Client: The target is the protein component of ribonuclease P from Pseudomonadota: MKVSSLKGNAKFDSIFISNDYQIQAGPFKILLKKNRTNDLSLGLIIPKKKIALASNRNFVKRRVREIIRNEKFLGHDIIFLVKQKIKDFDKTKVKNHINNLKRKLESISNATQSNQ

The starting nanobody, numbered sequentially along its chain, is: EVQLVESGGGLVQAGGSLRLSCVASGIDVDDSRMAWYRQPPGNERDWVATISDDGTDYADSVKGRFTVSRDNAKNTLYLQMNSLEPEDTATYYCWDAIEEIWGQGTLVTVSS

This is the structural model for those sequences.
Amino acid sequence: MKVSSLKGNAKFDSIFISNDYQIQAGPFKILLKKNRTNDLSLGLIIPKKKIALASNRNFVKRRVREIIRNEKFLGHDIIFLVKQKIKDFDKTKVKNHINNLKRKLESISNATQSNQ
Amino acid sequence: EVQLVESGGGLVQAGGSLRLSCVASGIDVDDSRMAWYRQPPGNERDWVATISDDGTDYADSVKGRFTVSRDNAKNTLYLQMNSLEPEDTATYYCWDAIEEIWGQGTLVTVSS
Repeated sequence: MKVSSLKGNAKFDSIFISNDYQIQAGPFKILLKKNRTNDLSLGLIIPKKKIALASNRNFVKRRVREIIRNEKFLGHDIIFLVKQKIKDFDKTKVKNHINNLKRKLESISNATQSNQ
Repeated sequence: EVQLVESGGGLVQAGGSLRLSCVASGIDVDDSRMAWYRQPPGNERDWVATISDDGTDYADSVKGRFTVSRDNAKNTLYLQMNSLEPEDTATYYCWDAIEEIWGQGTLVTVSS
């Protein structure tokens, strides 16, 4: 299943202004908005001053793409952002935060599907 | 505390130029995704321009006339507006995506 990059700055920014769900875990935040297609797209905001090493930013990007690669999120535009600086980057703590985001995303998806 | 304060609005004749400033505190303009929006009288807020690490982007109606930039030393976002038209009359707002905060706006009036 393909996760496309979110295209268009106006569309990217509009998700911050109007979204269906916001979830947080530690320094991380996800915004989720239903689109009118069957595509799954992802925008990433990972500031260099919040995660300094490129290898660490890539570690986060790979983990985020993994957790959202799910048929349940088809038809959604998703933004992931780092809100807080990670002073001492610890891969185990970061993975735990990202797994917490996964659990919250699955809870939202289950609630919307179970209404049927 | 995170704050965005716009300034530089005013009355200008069509064809003129104006530079808006947005001074930020509590965030680093060089490490964020920031945008200018405008709200014409009696209308909704419209996207104008965005600046991020990926570069800059503009609404079609302002492309080639407006330039968004930032000065990291002054922690300030700018909007250079050239070849102004009466349709550019609006209150202009600075916005930061990460903190999800708006400035209070600065009024630009373009007279013919």

Consultant: All the structures and binding effects here, however plausible, are computed predictions rather than measurements.

Client: Real talk, is R33Y in the binder's CDR1 bad news for predicted binding?

Consultant: No, it's neutral news. Arginine hydrogen-bonds to target N9, rests against F12 and forms a salt bridge with D13. Tyrosine hydrogen-bonds to D13 and the N9 backbone, and its ring also reaches target F16 and I45. With contacts shifting elsewhere too, the extra packing may simply offset the lost charge pairing. The starting sequence remains our baseline, the best design so far.

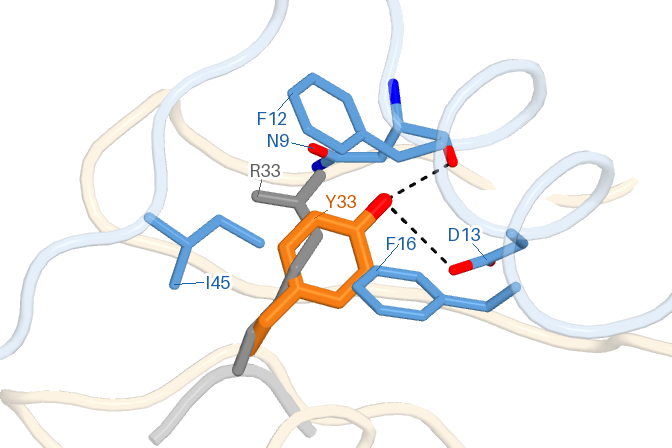
R33Y is shown with the old side chain in gray, the new one in orange, and target N9, F12, D13, F16 and I45 in blue. Only one of the repeated predictions is pictured each time, with dashes for its possible hydrogen bonds; the discussion ignores those that don't recur across predictions.

Client: How would you classify the effect of T50I, in CDR2, on affinity: enhancing, neutral or detrimental?

Consultant: Detrimental, by prediction. Threonine lies against target N9 and hydrogen-bonds to D13. The isoleucine design has no reliable bound structure, so I can only infer that the larger side chain crowds this helix of the target.

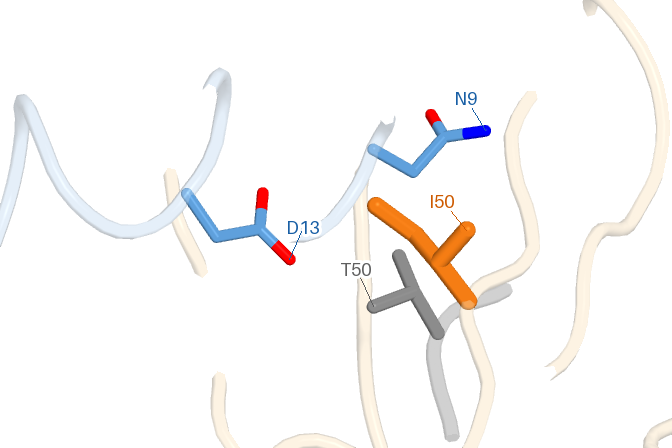
Binder mutation T50I is shown beside target N9 and D13.

Client: True or false: D30G, in CDR1, strengthens binding to the target.

Consultant: False; predicted binding gets weaker. Aspartate forms a salt bridge with K49, in a lysine-rich target loop. Glycine removes the charge and makes the backbone more flexible. Either could matter, and no dependable placement emerges to tell them apart.

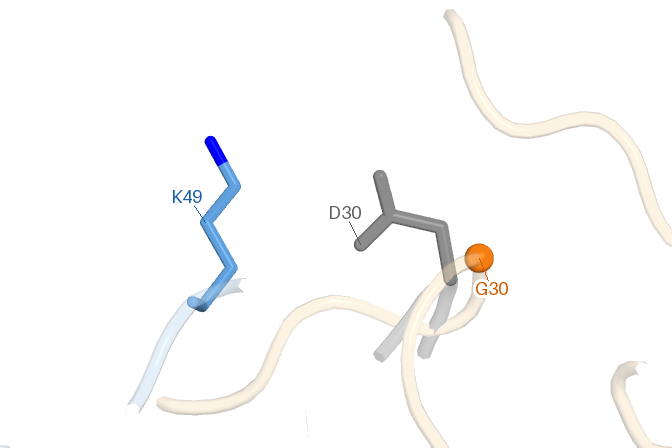
Binder mutation D30G is shown near target K49.

Client: Would D30S help or hurt the interaction?

Consultant: It's predicted to hurt, and the binding arrangement is again uncertain. Serine is polar and less flexible than glycine, yet it cannot form the salt bridge with target K49 either. That points toward the negative charge as the useful feature.

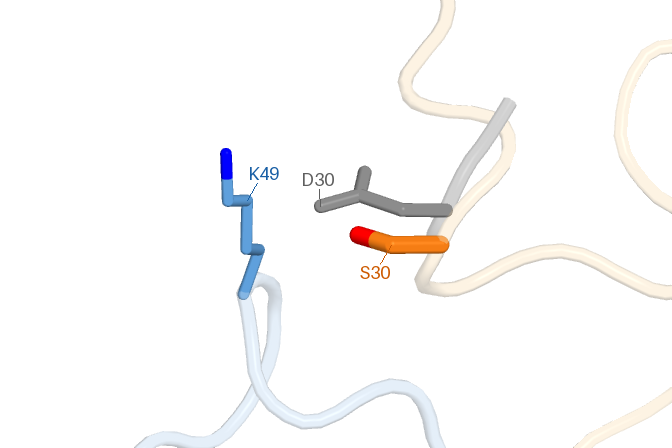
Binder mutation D30S is drawn with target K49.

Client: Would the D31Y design, also changed in CDR1, bind better or worse than the baseline?

Consultant: Worse, the prediction says. Aspartate sits against target P47 and K49 and hydrogen-bonds to the backbone of K48 and K49. The tyrosine design finds no convincing fit, perhaps because a large ring has no room so near the target's backbone.

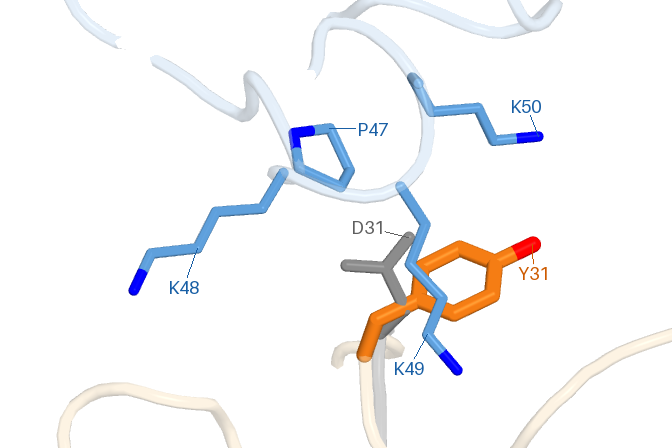
Binder mutation D31Y is shown beside target P47, K48, K49 and K50.

Client: In the model, does S52D in CDR2 tighten or loosen the complex?

Consultant: It tightens the modelled complex. Neither serine nor aspartate touches the target consistently, although binder R33 now reaches target I45. Added negative charge may suit this basic protein, but the contacts don't really explain the gain. S52D joins the baseline.

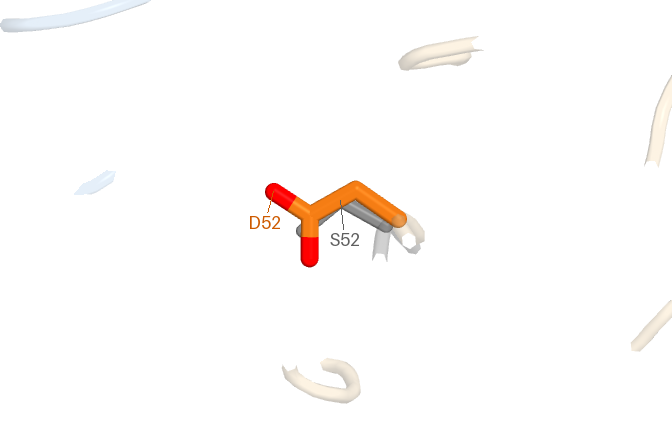
Binder mutation S52D is shown with no target residue close enough to be drawn.

Client: Is A97L, in CDR3, bad news for binding?

Consultant: Yes, predicted binding suffers badly. Alanine's methyl group rests on target F16, and the leucine design cannot be positioned with confidence. Leucine suits an aromatic neighbor chemically, so the likelier problem is space.

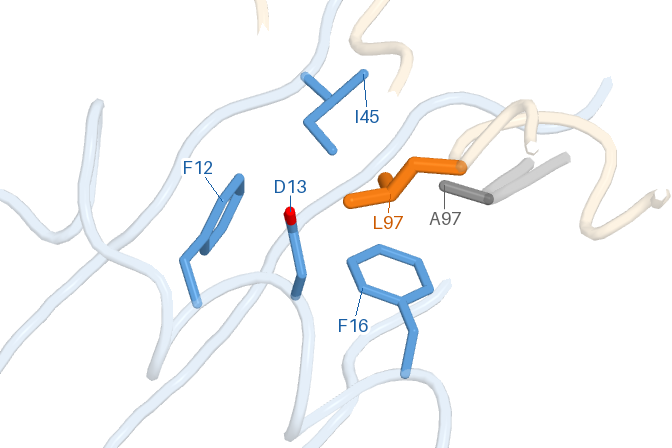
Binder mutation A97L is shown among target F12, D13, F16 and I45.

Client: Is D30M enhancing, neutral or detrimental?

Consultant: Strongly detrimental to computed affinity. Methionine could in principle lie along the hydrocarbon stem of target K49, but it cannot pair with the charged tip as aspartate does. No trustworthy complex emerges, which again suggests that this position needs its charge.

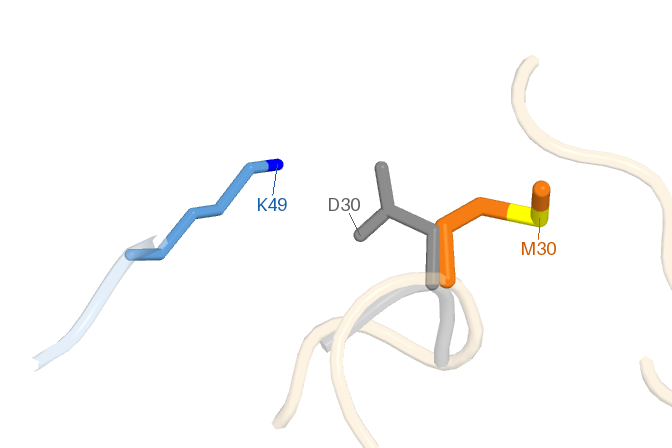
Binder mutation D30M is shown near target K49.

Client: True or false: D31A strengthens binding.

Consultant: True, predicted binding improves greatly. In this baseline, aspartate hydrogen-bonds to the backbone of target K48 and K49, touches K49 and forms a salt bridge with K50. Alanine keeps only the K49 contact, while binder D53 newly settles against target K48.

Lost polar contacts don't explain a gain by themselves. Possibly they never repay the cost of stripping water from the aspartate, and a small residue lets the loops sit closer, which would also fit the tyrosine result. D31A is carried forward with S52D.

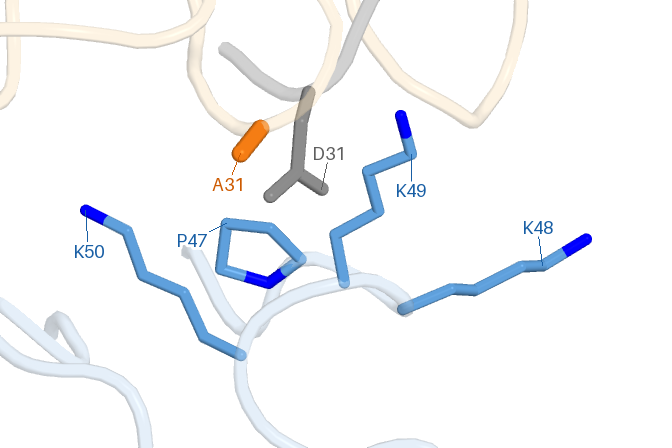
Binder mutation D31A is drawn with target P47, K48, K49 and K50.

Client: Would D53R, in CDR2, help or hurt?

Consultant: It's expected to hurt a great deal. Aspartate leans on target K48 and hydrogen-bonds to its backbone. The arginine design has no well-defined bound position. A long, positive side chain is probably repelled here, with target K48, R57 and K61 nearby.

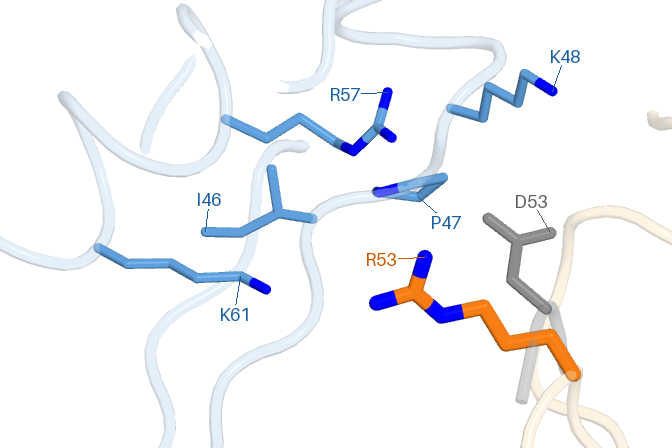
Binder mutation D53R is shown with target I46, P47, K48, R57 and K61.

Client: With D31A in place, would A97L bind better or worse than the baseline?

Consultant: Far worse, by prediction. Leucine keeps alanine's contact with target F16 and also presses on D13, while binder E100 loses its hold on F16. New contacts appear, including a hydrogen bond from the binder's I98 backbone to target K83, but evidently don't compensate. The extra bulk seems to push CDR3 out of place.

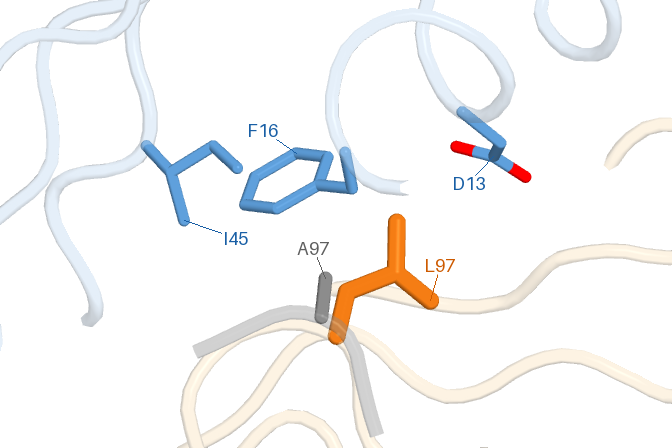
Binder mutation A97L is shown beside target D13, F16 and I45.

Client: Does E100D, in CDR3, tighten or loosen the complex?

Consultant: It loosens the modelled complex. Glutamate lies across target F16, hydrogen-bonds to Q22 and forms a salt bridge with K29. Aspartate only grazes F16 and loses the polar contacts. The charge is the same but the side chain is one carbon shorter, so reach appears essential.

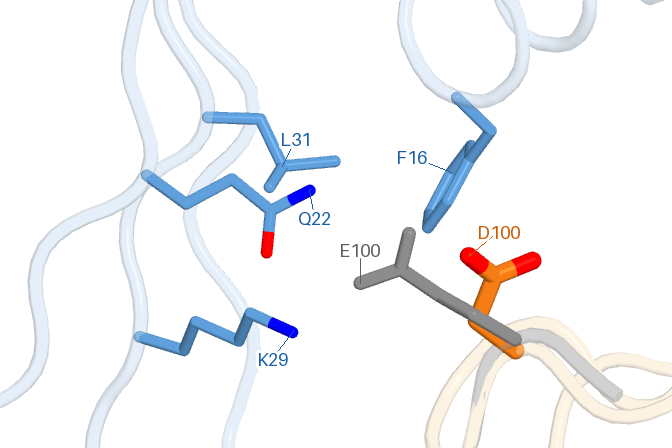
Binder mutation E100D is shown with target F16, Q22, K29 and L31.

Client: Frankly, is R33L bad news?

Consultant: Yes, expected binding drops sharply. Arginine covers target F12 and I45 while bonding to N9 and D13, and the leucine design yields no credible arrangement. Tyrosine holds its own here earlier with both reach and a polar tip. Leucine lacks those, which probably explains the difference.

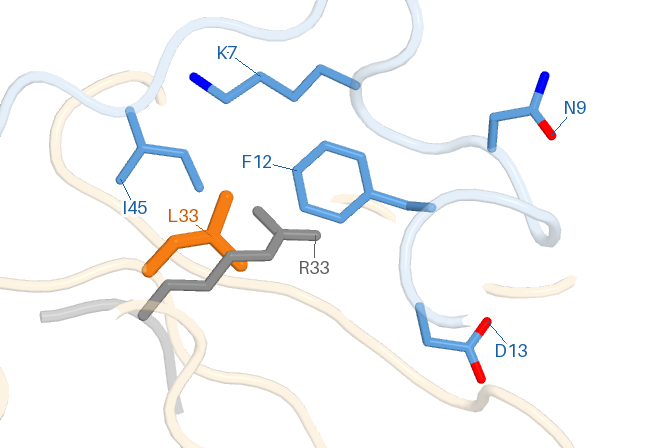
Binder mutation R33L is shown among target K7, N9, F12, D13 and I45.

Client: How would you classify D30S on the current baseline?

Consultant: Detrimental in the prediction. Serine still touches target K49, but a hydrogen bond replaces the salt bridge. Binder D28 pairs with K49 instead, and binder D53 loses its packing against target K48. A neighboring acid apparently cannot stand in for one at position 30.

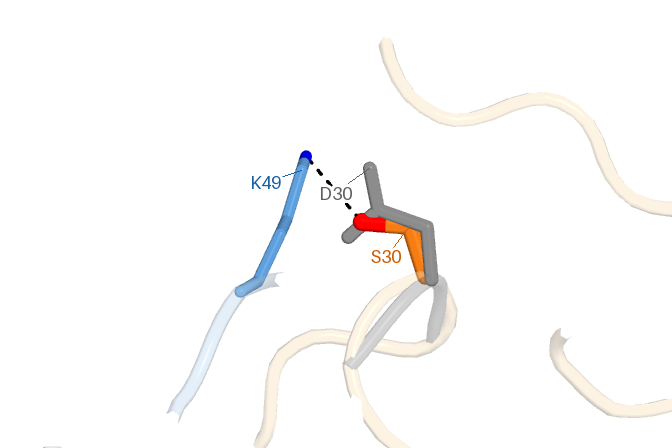
Binder mutation D30S is shown next to target K49.

Client: True or false: T50V strengthens binding.

Consultant: True, and the predicted gain is large. Valine keeps threonine's contact with target N9 but gives up the hydrogen bond to D13. Binder W47, in the framework, now both touches D13 and hydrogen-bonds to it, so that acid still has a partner.

Valine is close to threonine in shape, whereas isoleucine, tried on the starting sequence, is a carbon larger. I infer that the site welcomes a nonpolar group within a strict size limit. T50V joins S52D and D31A in the baseline.

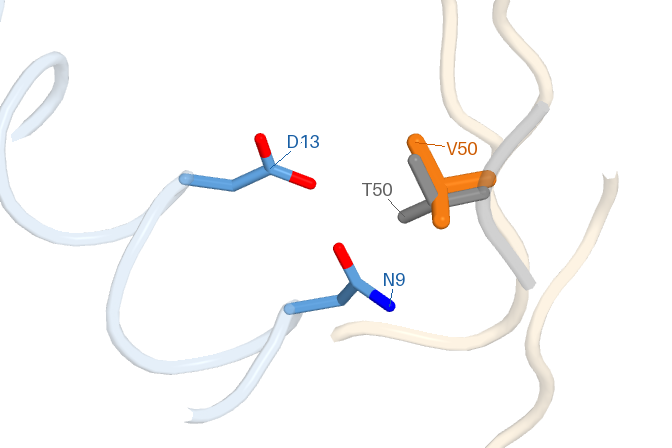
Binder mutation T50V is shown beside target N9 and D13.

Client: Would W95E, in CDR3, help or hurt?

Consultant: It would hurt severely, the model says. Tryptophan spreads over target D13 and F16. Glutamate removes that broad surface and puts a negative charge beside D13, where repulsion is likely. Binder E99 also loses its salt bridge with target K83, and binder E100 lets go of F16 and Q22. Even a basic target has places that don't suit an acid.

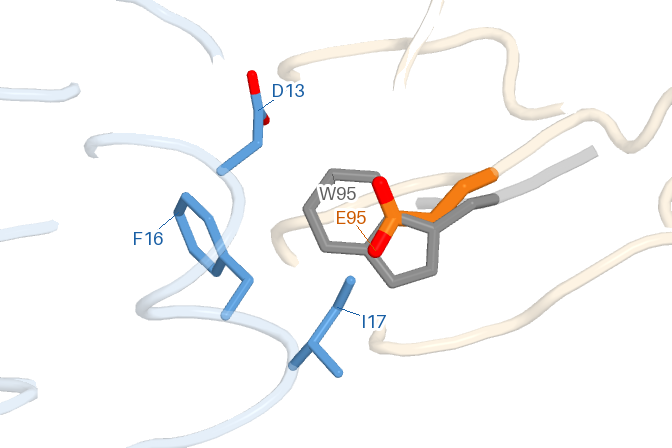
Binder mutation W95E is shown with target D13, F16 and I17.

Client: With T50V included, would A97L bind better or worse than the baseline?

Consultant: Worse, as computed. Leucine again adds contact with target D13 to the one with F16. Binder W95 comes off D13, binder E100 comes off F16, and binder E99 loses target K83. Despite new contacts from binder Y37 and I98, leucine seems to displace more useful ones.

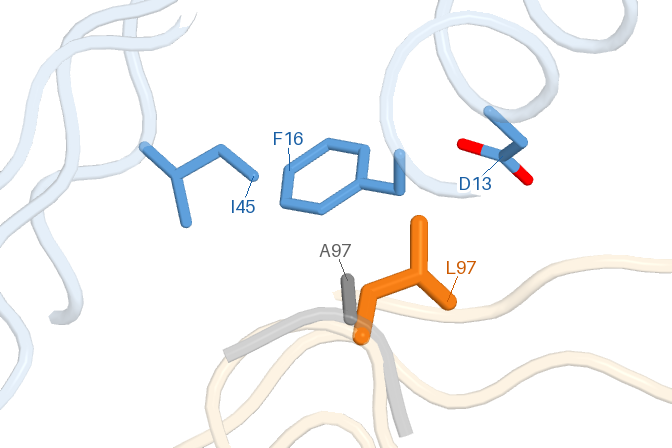
Binder mutation A97L is drawn with target D13, F16 and I45.

Client: Which design comes out best overall?

Consultant: D31A/S52D/T50V, which has a confidently modelled interface and is predicted to bind far better than the start: EVQLVESGGGLVQAGGSLRLSCVASGIDVDASRMAWYRQPPGNERDWVAVIDDDGTDYADSVKGRFTVSRDNAKNTLYLQMNSLEPEDTATYYCWDAIEEIWGQGTLVTVSS

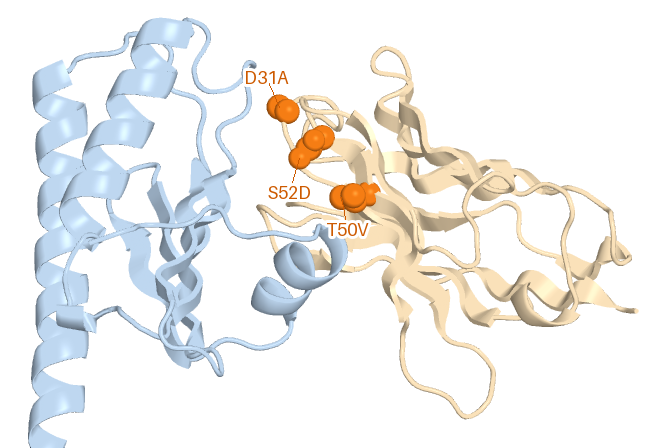
The whole final complex is shown with the target in pale blue, the binder in pale orange and the side chains that differ from the start as orange spheres.

Client: So what does this target want from a binder?

Consultant: Against the target helix bearing N9, F12, D13 and F16, the predictions favor close packing with polar partners for N9 and D13. That means a long, polar-tipped arginine or tyrosine at binder 33, a compact valine at 50, a broad tryptophan at 95 and a small alanine at 97. Binder W47, D57, I98 and W102 add contacts, though no mutation tests them.

Around that core, they favor acids that reach the target's lysines: binder D30 for K49, D53 for K48 and the full length of E100 for K29, with the untested E99 pairing with K83. Alanine is preferred at binder 31, and aspartate at 52 seems to help indirectly.

The predictions argue against bulk at binder 31, 50 or 97, leucine at 33, a neutral residue at 30, a positive one at 53, a shorter acid at 100, and an acid at 95 facing target D13.